# Side chains at a minibinder interface with methylmalonyl-CoA epimerase

The target was methylmalonyl-CoA epimerase from Alphaproteobacteria.

Target sequence: MEVVVANNAPQKTTSISVESLDHISIAVPDLAQAIDLYREKFGCVVSNPMELPEQGIRIAYVGLGNAKLELMEPLGSSSPISKFLENHPAGGLHHFCLTTNDVSEAAATANNSGMRILGGDTLTIGHHGKKLFFIHPKDTLGSLIEIEETLAKDN

Starting minibinder: SAEEAEEELERGLDKAYAEVVEEFKGKFEKLFSEVEPELAEFMKDRYRFFLAMVEWYAWYYDDPAEYKKAAQEMLQELLEVFEQLAEEAKQ

Computed backbone of the complex, before any changes:
Amino acid sequence: MEVVVANNAPQKTTSISVESLDHISIAVPDLAQAIDLYREKFGCVVSNPMELPEQGIRIAYVGLGNAKLELMEPLGSSSPISKFLENHPAGGLHHFCLTTNDVSEAAATANNSGMRILGGDTLTIGHHGKKLFFIHPKDTLGSLIEIEETLAKDN
Amino acid sequence: SAEEAEEELERGLDKAYAEVVEEFKGKFEKLFSEVEPELAEFMKDRYRFFLAMVEWYAWYYDDPAEYKKAAQEMLQELLEVFEQLAEEAKQ
């Protein structure tokens, strides 16, 4: 007769569980020009612009089927991407977003691995109502990485 | 050494970030207490997102005092955006 308590415990992970790439965010100096580029030169479906003043950005999405590009332009004097564009005046890759099925577990795993979560330990709800957090680039070989929770699985 | 100077810079930038957050914390908390709970939760989530970006931008600075001034300006501007949202919500 064997009592195996540890086998019924949740599987402890040493890695962040990633399901997919949700988006790549690109900072651009001129969103209208970027939209025209993707529509006209690449033939992509591109959303209408959307203003997010509480994040200091105007965005549009380029749909790619399995992922999307998030084109971002500064909006107002409070924009968090203005300093990025000062250092990259033609625009550039800003961050990318990986999805996870359990953002709380992902955040705990990142902390336990010694990764710095930006903005403290509190999870952030994105403009789509999803929980998310960012990992500091010093721990990811220079990339700003967003980890975002999947709200529902597609059928 | 170069390693010691780099560590001192990082420590100075982290301290500057913490000082700015502490400087503005009460102002944001007061505003959050003055609006409807649903709007307060929205603002808190946007505030945390914005703080993540402010903290990350320290990476572009080699002078904590210059960074601190920039971070103060960014948070002051965000506060003004939130005050406008709060005013619009009363109407």
């Amino acid at each position: 007769m064997e009592v195996v308590v540890a086998n019924n415990a949740p599987q402890k992970t040493t890695s962040i569980s990633v399901e997919s790439l949700d988006h790549i965010s690109i900072a651009v100096p001129d969103l209208a020009q970027a939209i025209d580029l993707y529509r006209e030169k690449f033939g992509c479906v591109v959303s209408n612009p959307m203003e997010l003043p509480e994040q200091g950005i105007r965005i549009a999405y380029v749909g790619l089927g399995n992922a999307k590009l998030e084109l971002m332009e500064p909006l107002g004097s409070s924009s968090p991407i203005s300093k990025f564009l000062e250092n990259h005046p033609a625009g550039g890759l800003h961050h990318f977003c990986l999805t996870t099925n359990d953002v709380s577990e992902a955040a705990a795993t990142a902390n336990n691995s010694g990764m710095r979560i930006l903005g403290g330990d509190t999870l952030t709800i994105g403009h789509h109502g999803k929980k998310l957090f960012f990992i500091h680039p010093k721990d990811t070989l220079g990339s700003l990485i967003e980890i975002e929770e999947t709200l529902a699985k597609d059928n | 050494s170069a390693e010691e100077a780099e560590e001192e810079l990082e420590r100075g930038l982290d301290k500057a970030y913490a000082e700015v957050v502490e400087e503005f914390k009460g102002k944001f908390e007061k505003l959050f207490s003055e609006v409807e709970p649903e709007l307060a939760e929205f603002m808190k989530d946007r505030y945390r997102f914005f703080l993540a970006m402010v903290e990350w931008y320290a990476w572009y600075y080699d002078d904590p005092a210059e960074y601190k001034k920039a971070a103060q300006e960014m948070l002051q501007e965000l506060l003004e955006v939130f005050e406008q949202l709060a005013e619009e919500a009363k109407q």

Every structure and effect on binding here was computed, so take each as a plausible estimate that nobody measured.

## The second helix and its neighbors

Let's begin with p.Phe49Met/p.Glu55Pro/p.Tyr61Phe/p.Val81Lys, which was strongly disfavored by the calculation. In the binder's second helix, Phe49 had rested against target Gln55 and Phe134, and Glu55 had formed a salt bridge with target Arg116. Binder Tyr61, in a loop, had met target Lys83, and Val81, in the third helix, target Pro53. The variant could not be placed reliably. Proline may have disrupted the helix, but no substitution could be blamed alone.

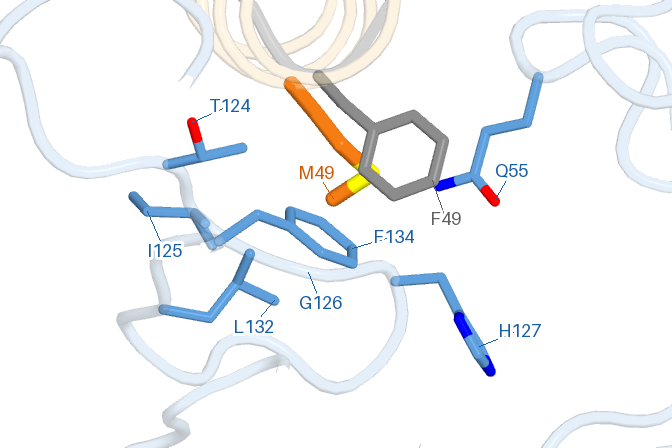
Here p.Phe49Met is overlaid on the earlier complex near target Gln55, Thr124 and Phe134, with the old side chain gray, the new one orange and target residues blue. Only one of the repeated predictions is pictured each time, with dashes for its possible hydrogen bonds; the text goes by what most predictions agree on, which may be fewer bonds.

With p.Phe42Lys, the modelled interface stayed about the same. Lysine lay against Glu54, in a target loop, just as phenylalanine had. You might have expected the opposite charges to pair, but no salt bridge appeared, and the starting design remained the incumbent.

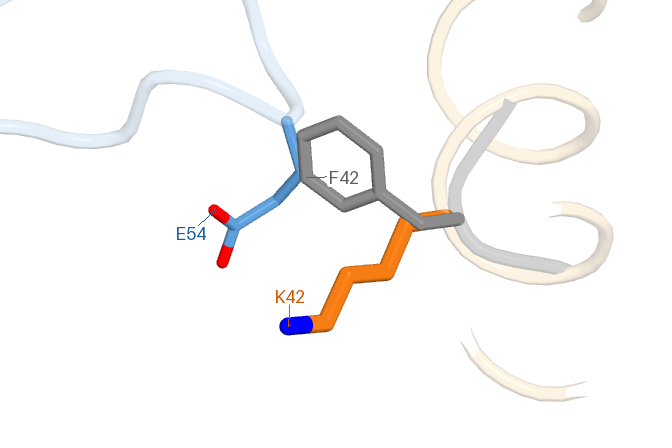
This is p.Phe42Lys beside target Glu54, with the old binder overlaid on the new complex.

Next, p.Trp56Lys was predicted to be harmful. The tryptophan had reached from the second helix to target Phe84, His94, Leu118, Pro137 and Leu144, whereas lysine left the binder's placement uncertain. A charge was probably a poor match for that largely nonpolar patch.

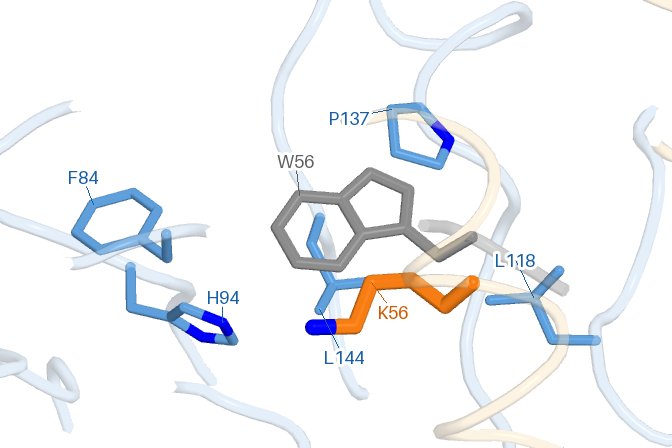
Target Phe84, His94, Leu118, Pro137 and Leu144 surround p.Trp56Lys.

The substitution p.Arg48Gln was expected neither to help nor to hurt. Both side chains leaned on target Thr122, suggesting that this loop contact needed no positive charge. Elsewhere, binder Glu10 lost its salt bridge to target Lys138 at no evident cost. The variant was not kept.

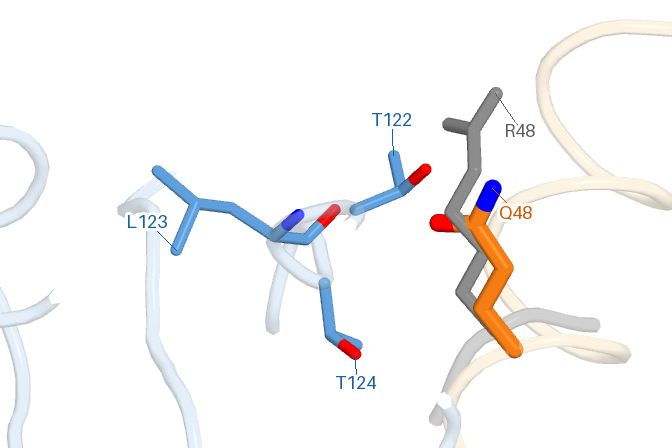
Here p.Arg48Gln appears with target Thr122, Leu123 and Thr124.

With p.Phe49Tyr, the modelled interaction got stronger. The ring retained target Gln55 and Phe134 and added Pro80, which binder Met74 ceased to contact. Tyrosine preserves an aromatic face while adding a polar tip, which may have suited this mixed surface, although no new hydrogen bond explained the gain. This became the incumbent.

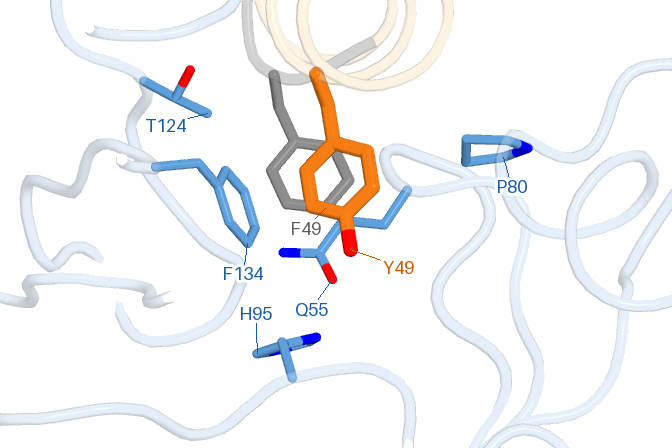
The view shows p.Phe49Tyr among target Gln55, Pro80, Thr124 and Phe134.

Then p.Glu55Gln was predicted to be harmless, without displacing the incumbent. Glutamine gave up the salt bridge and packing with target Arg116, but still contacted target Leu118 and hydrogen-bonded to the Gly119 backbone. Binder Asp45 also gained hydrogen bonds to target Thr124, which may have offset the loss.

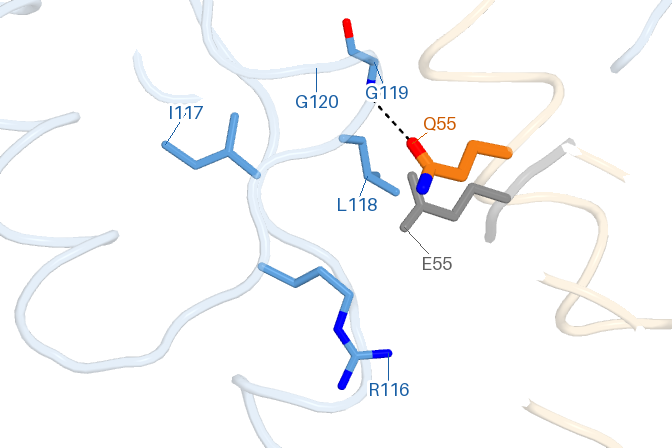
Target Arg116, Leu118 and Gly119 are drawn around p.Glu55Gln.

What about p.Arg48Tyr? The calculation was essentially indifferent. Where arginine had met target Thr122, tyrosine found no lasting partner, so that contact seemed dispensable. Arg48 stayed.

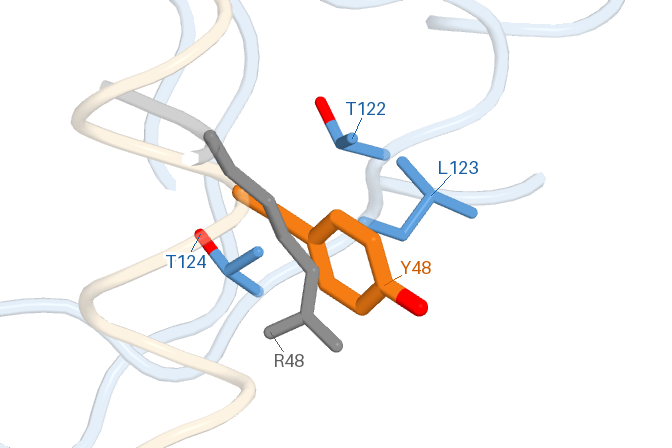
This view places p.Arg48Tyr beside target Thr122 through Thr124.

The variant p.Leu51Met left the modelled interaction much as it was. Either side chain only grazed target Gly119, so exchanging one nonpolar residue for another probably had little to act on. The incumbent stood.

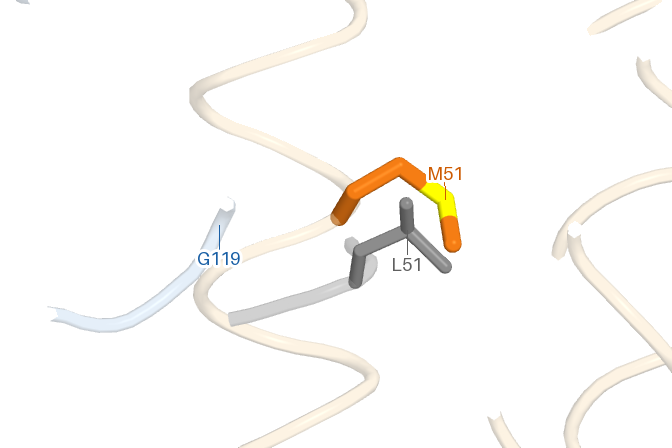
Here is p.Leu51Met near target Gly119.

For p.Arg48Lys, the prediction was no appreciable change. Lysine preserved the charge but merely brushed target Thr122, Leu123 and Thr124, and it was not adopted. With an amide, a ring and an amine all tolerated, binder position 48 looked peripheral.

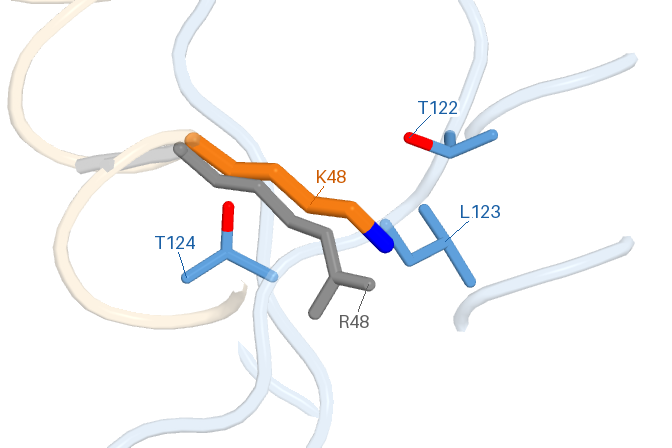
Target Thr122, Leu123 and Thr124 accompany p.Arg48Lys.

The calculation neither favored nor disfavored p.Phe42Ile. In the incumbent, phenylalanine contacted target Pro53 and Glu54. The smaller isoleucine retained only Glu54, while binder Arg46 gained a hydrogen bond to that residue's backbone. Perhaps the trade was even, and Phe42 stayed.

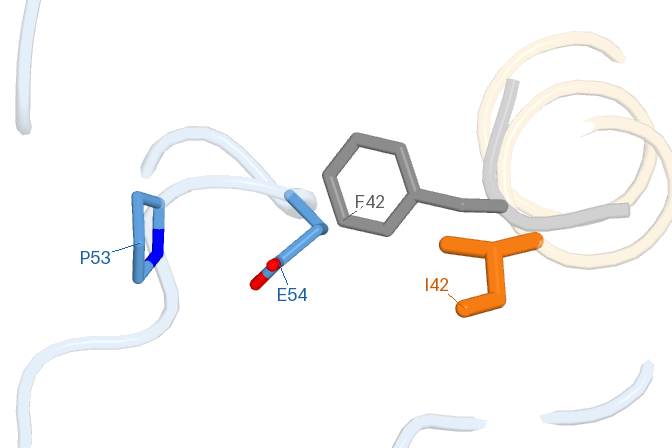
We see p.Phe42Ile next to target Pro53 and Glu54.

## Around target Pro80 and Lys83

Now take p.Tyr57Glu, with which the modelled interface improved. Tyrosine, on the second helix, had lain against target Pro80 and Lys83 and hydrogen-bonded to the Pro80 backbone. Glutamate kept that packing, added target Ile81, and bonded instead to the backbone of target Lys83 and Phe84.

Why might that have helped? Those two residues sat near the beginning of a target helix, where exposed backbone NH groups often welcome a carboxylate. Glu57 joined Tyr49 in the incumbent.

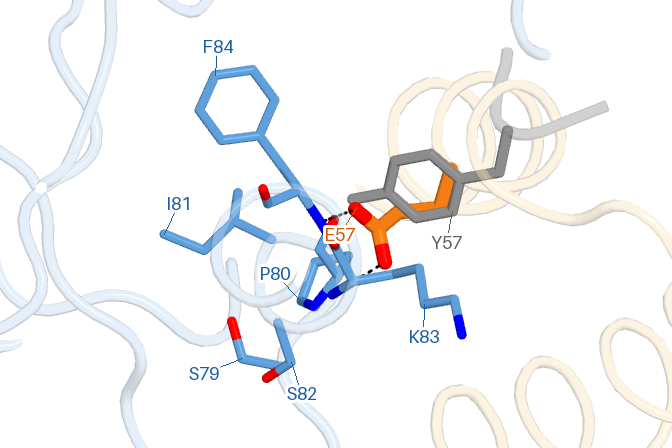
The target stretch from Ser79 to Phe84 is shown with p.Tyr57Glu.

With p.Val54Tyr, the modelled interface deteriorated sharply. Valine had only skimmed target Pro80, and tyrosine made no consistent target contact. The contacts did not explain so large an effect, though the bulky ring may have disturbed the binder's own packing. The substitution was dropped.

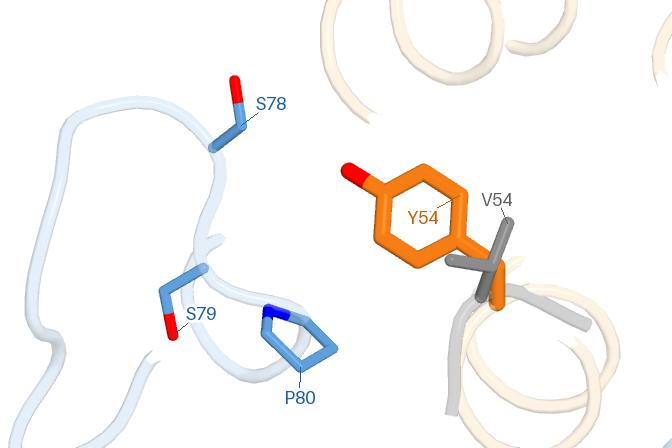
Here p.Val54Tyr is drawn with target Ser78, Ser79 and Pro80.

The combination p.Glu57Arg/p.Glu66Trp/p.Phe82Ser/p.Leu85Ile was expected to hurt badly. Binder Glu57 had supplied those backbone hydrogen bonds. In the third helix, Glu66 had formed a salt bridge with target Lys83, Phe82 had rested on target Glu54, and Leu85 had just reached it. No dependable arrangement emerged for the variant. Removing acids near target Lys83 was one plausible cause and losing nonpolar bulk another, but neither was isolated.

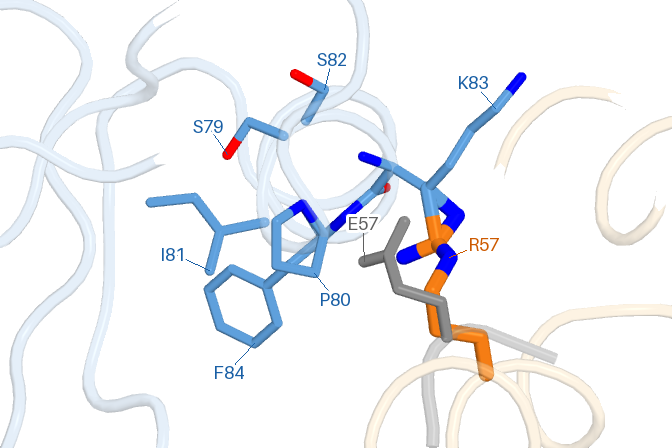
This close-up shows p.Glu57Arg with target Ser79 through Phe84.

Under p.Arg46Leu/p.Tyr49Met/p.Phe50Met/p.Glu77Tyr, the modelled interaction got much weaker. Binder Leu46 met target Glu54 and Gln55 but lacked arginine's hydrogen bond to the target Ile125 backbone. Met49 kept target Gln55 while losing Thr124, Leu132 and Phe134, and Met50 kept target Pro80 while losing Gln55.

On the third helix, Tyr77 exchanged glutamate's hydrogen bonds with target Ser77 and Ser78 for bonding to the target Pro53 backbone. Even the untouched binder Glu57 lost its backbone partners. That suggested a broad shift of the interface, with no single culprit established, and the incumbent held.

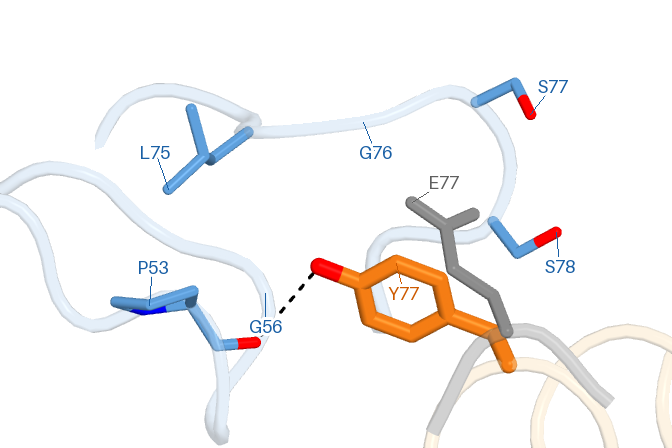
Target Pro53, Gly76, Ser77 and Ser78 appear with p.Glu77Tyr.

## The Leu144 patch and the nearby target loops

The single substitution p.Trp56Ala was predicted to be helpful. In the incumbent, tryptophan contacted target Pro137 and Leu144. Alanine retained only Leu144, but binder Trp59 took up Pro137, and binder Glu57 gained a hydrogen bond to the target Ser82 backbone. A small nonpolar residue may have let the helix settle without the charge that lysine had brought. Ala56 was carried forward.

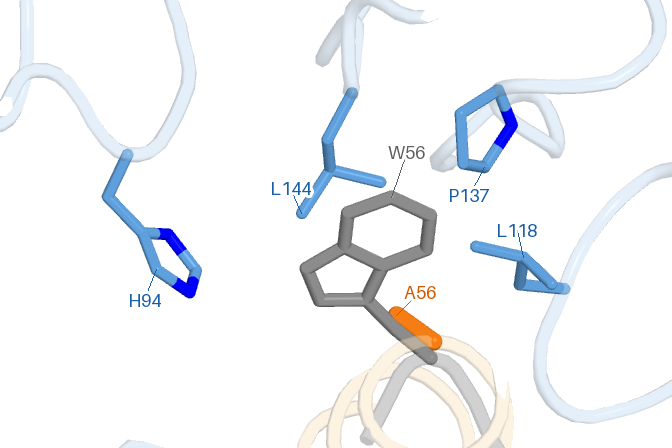
Here p.Trp56Ala faces target His94, Leu118, Pro137 and Leu144.

Next came p.Phe42Trp/p.Phe50Met/p.Glu57Ala/p.Glu73Ala, which was favored by the calculation. Binder Trp42 still met target Glu54, Met50 still met target Gln55 and Pro80, and position 73 remained at the fringe of target Ser78. Ala57 surrendered glutamate's hydrogen bonds and only grazed target Pro80, while the backbone of binder Tyr60 gained a bond to target Asn87. These contacts did not readily explain the improvement, so the credit belonged to the set, and all four entered the incumbent.

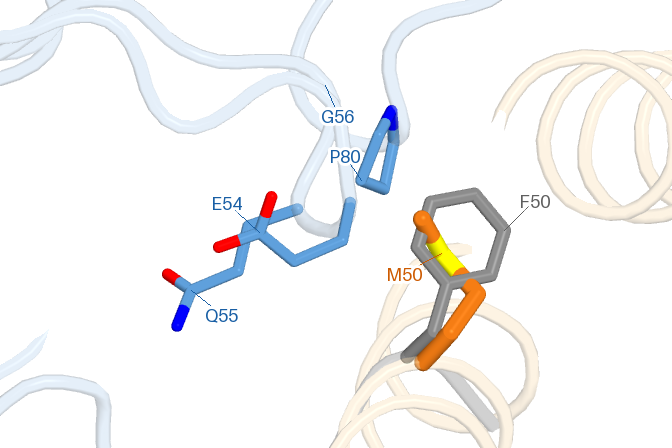
The view shows p.Phe50Met with target Glu54, Gln55, Gly56 and Pro80.

Reversing one of them, p.Met50Phe, made little difference to the modelled interface. Both residues lay against target Gln55 and Pro80, and binder Arg46 picked up a hydrogen bond to the target Ile125 backbone. Methionine stayed, though it now seemed unlikely to have driven the preceding gain.

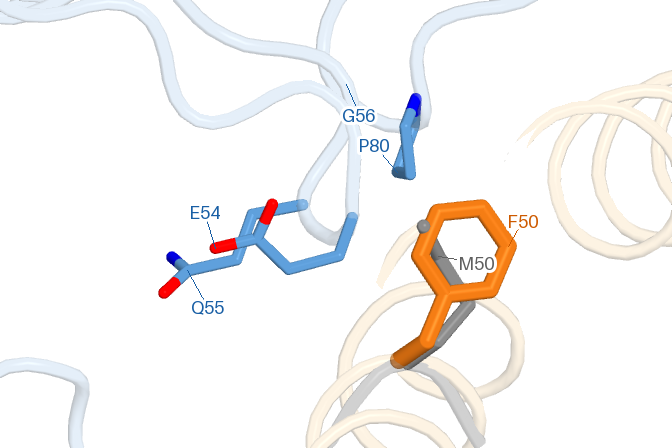
Target Gln55 and Pro80 are among the residues around p.Met50Phe.

In the third helix, p.Met74Leu was predicted to be neutral. Leucine kept methionine's contacts with target Ser78 and Pro80 and added Ser79, while binder Glu77 lost a hydrogen bond to Ser78. Either nonpolar side chain seemed adequate, and Met74 remained.

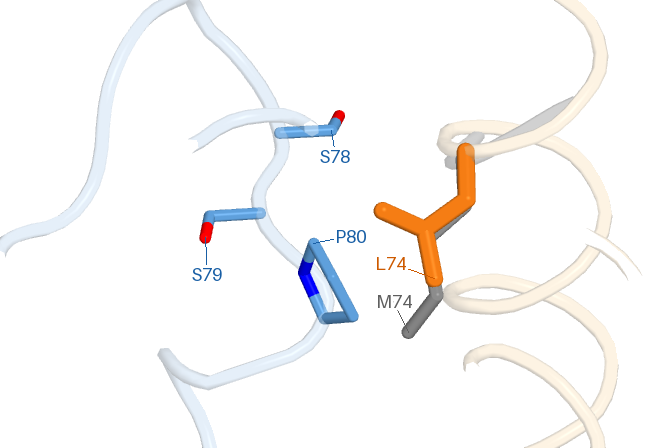
Here p.Met74Leu sits beside target Ser78, Ser79 and Pro80.

## The interface as a whole

The best design overall carried p.Phe42Trp/p.Phe49Tyr/p.Phe50Met/p.Trp56Ala/p.Tyr57Ala/p.Glu73Ala. The calculation strongly favored it over the start and placed it on the target with confidence.

Final sequence: SAEEAEEELERGLDKAYAEVVEEFKGKFEKLFSEVEPELAEWMKDRYRYMLAMVEAAAWYYDDPAEYKKAAQAMLQELLEVFEQLAEEAKQ

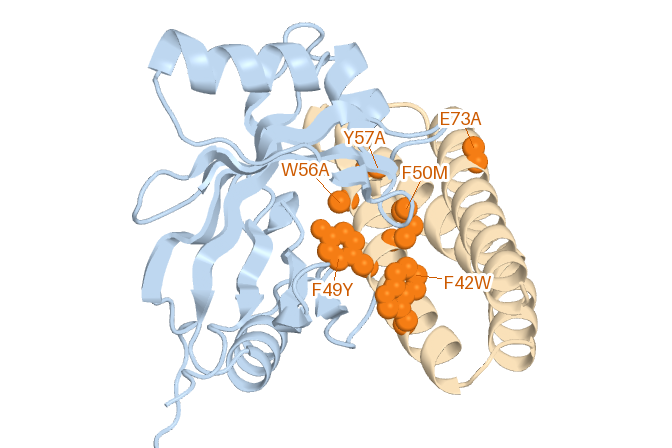
The whole final complex shows the target in pale blue and the binder in pale orange, with side chains that differ from the start as orange spheres.

So what did the predictions favor? The binder's second helix carried most of the interface. Tyrosine was preferred to phenylalanine at 49, against target Gln55, Thr124, Leu132 and Phe134. Small, uncharged alanine was preferred at 56, against target Leu144, and either methionine or phenylalanine served at 50. At 57, glutamate beat tyrosine, apparently by bonding to the target backbone, yet alanine was acceptable alongside other substitutions. Positions 42 and 48 tolerated varied chemistry.

Around that center, binder Met53 covered target Pro80 and Phe134, Trp59 covered target Pro137, and Tyr60 met target Lys83 and Phe84, though none was varied. Binder acids lined the edges: Glu10 paired with target Lys138, Asp14 and Glu55 with target Arg116, Glu66 with target Lys83, and Glu77 with target Ser77 and Ser78. Only Glu55 was tested alone, and glutamine did about as well.

The predictions argued directly against lysine at 56 and tyrosine at 54. Proline at 55, methionine at 49, arginine at 57 and aromatic replacements for Glu66 or Glu77 also deserved caution, although each appeared only within a disfavored combination.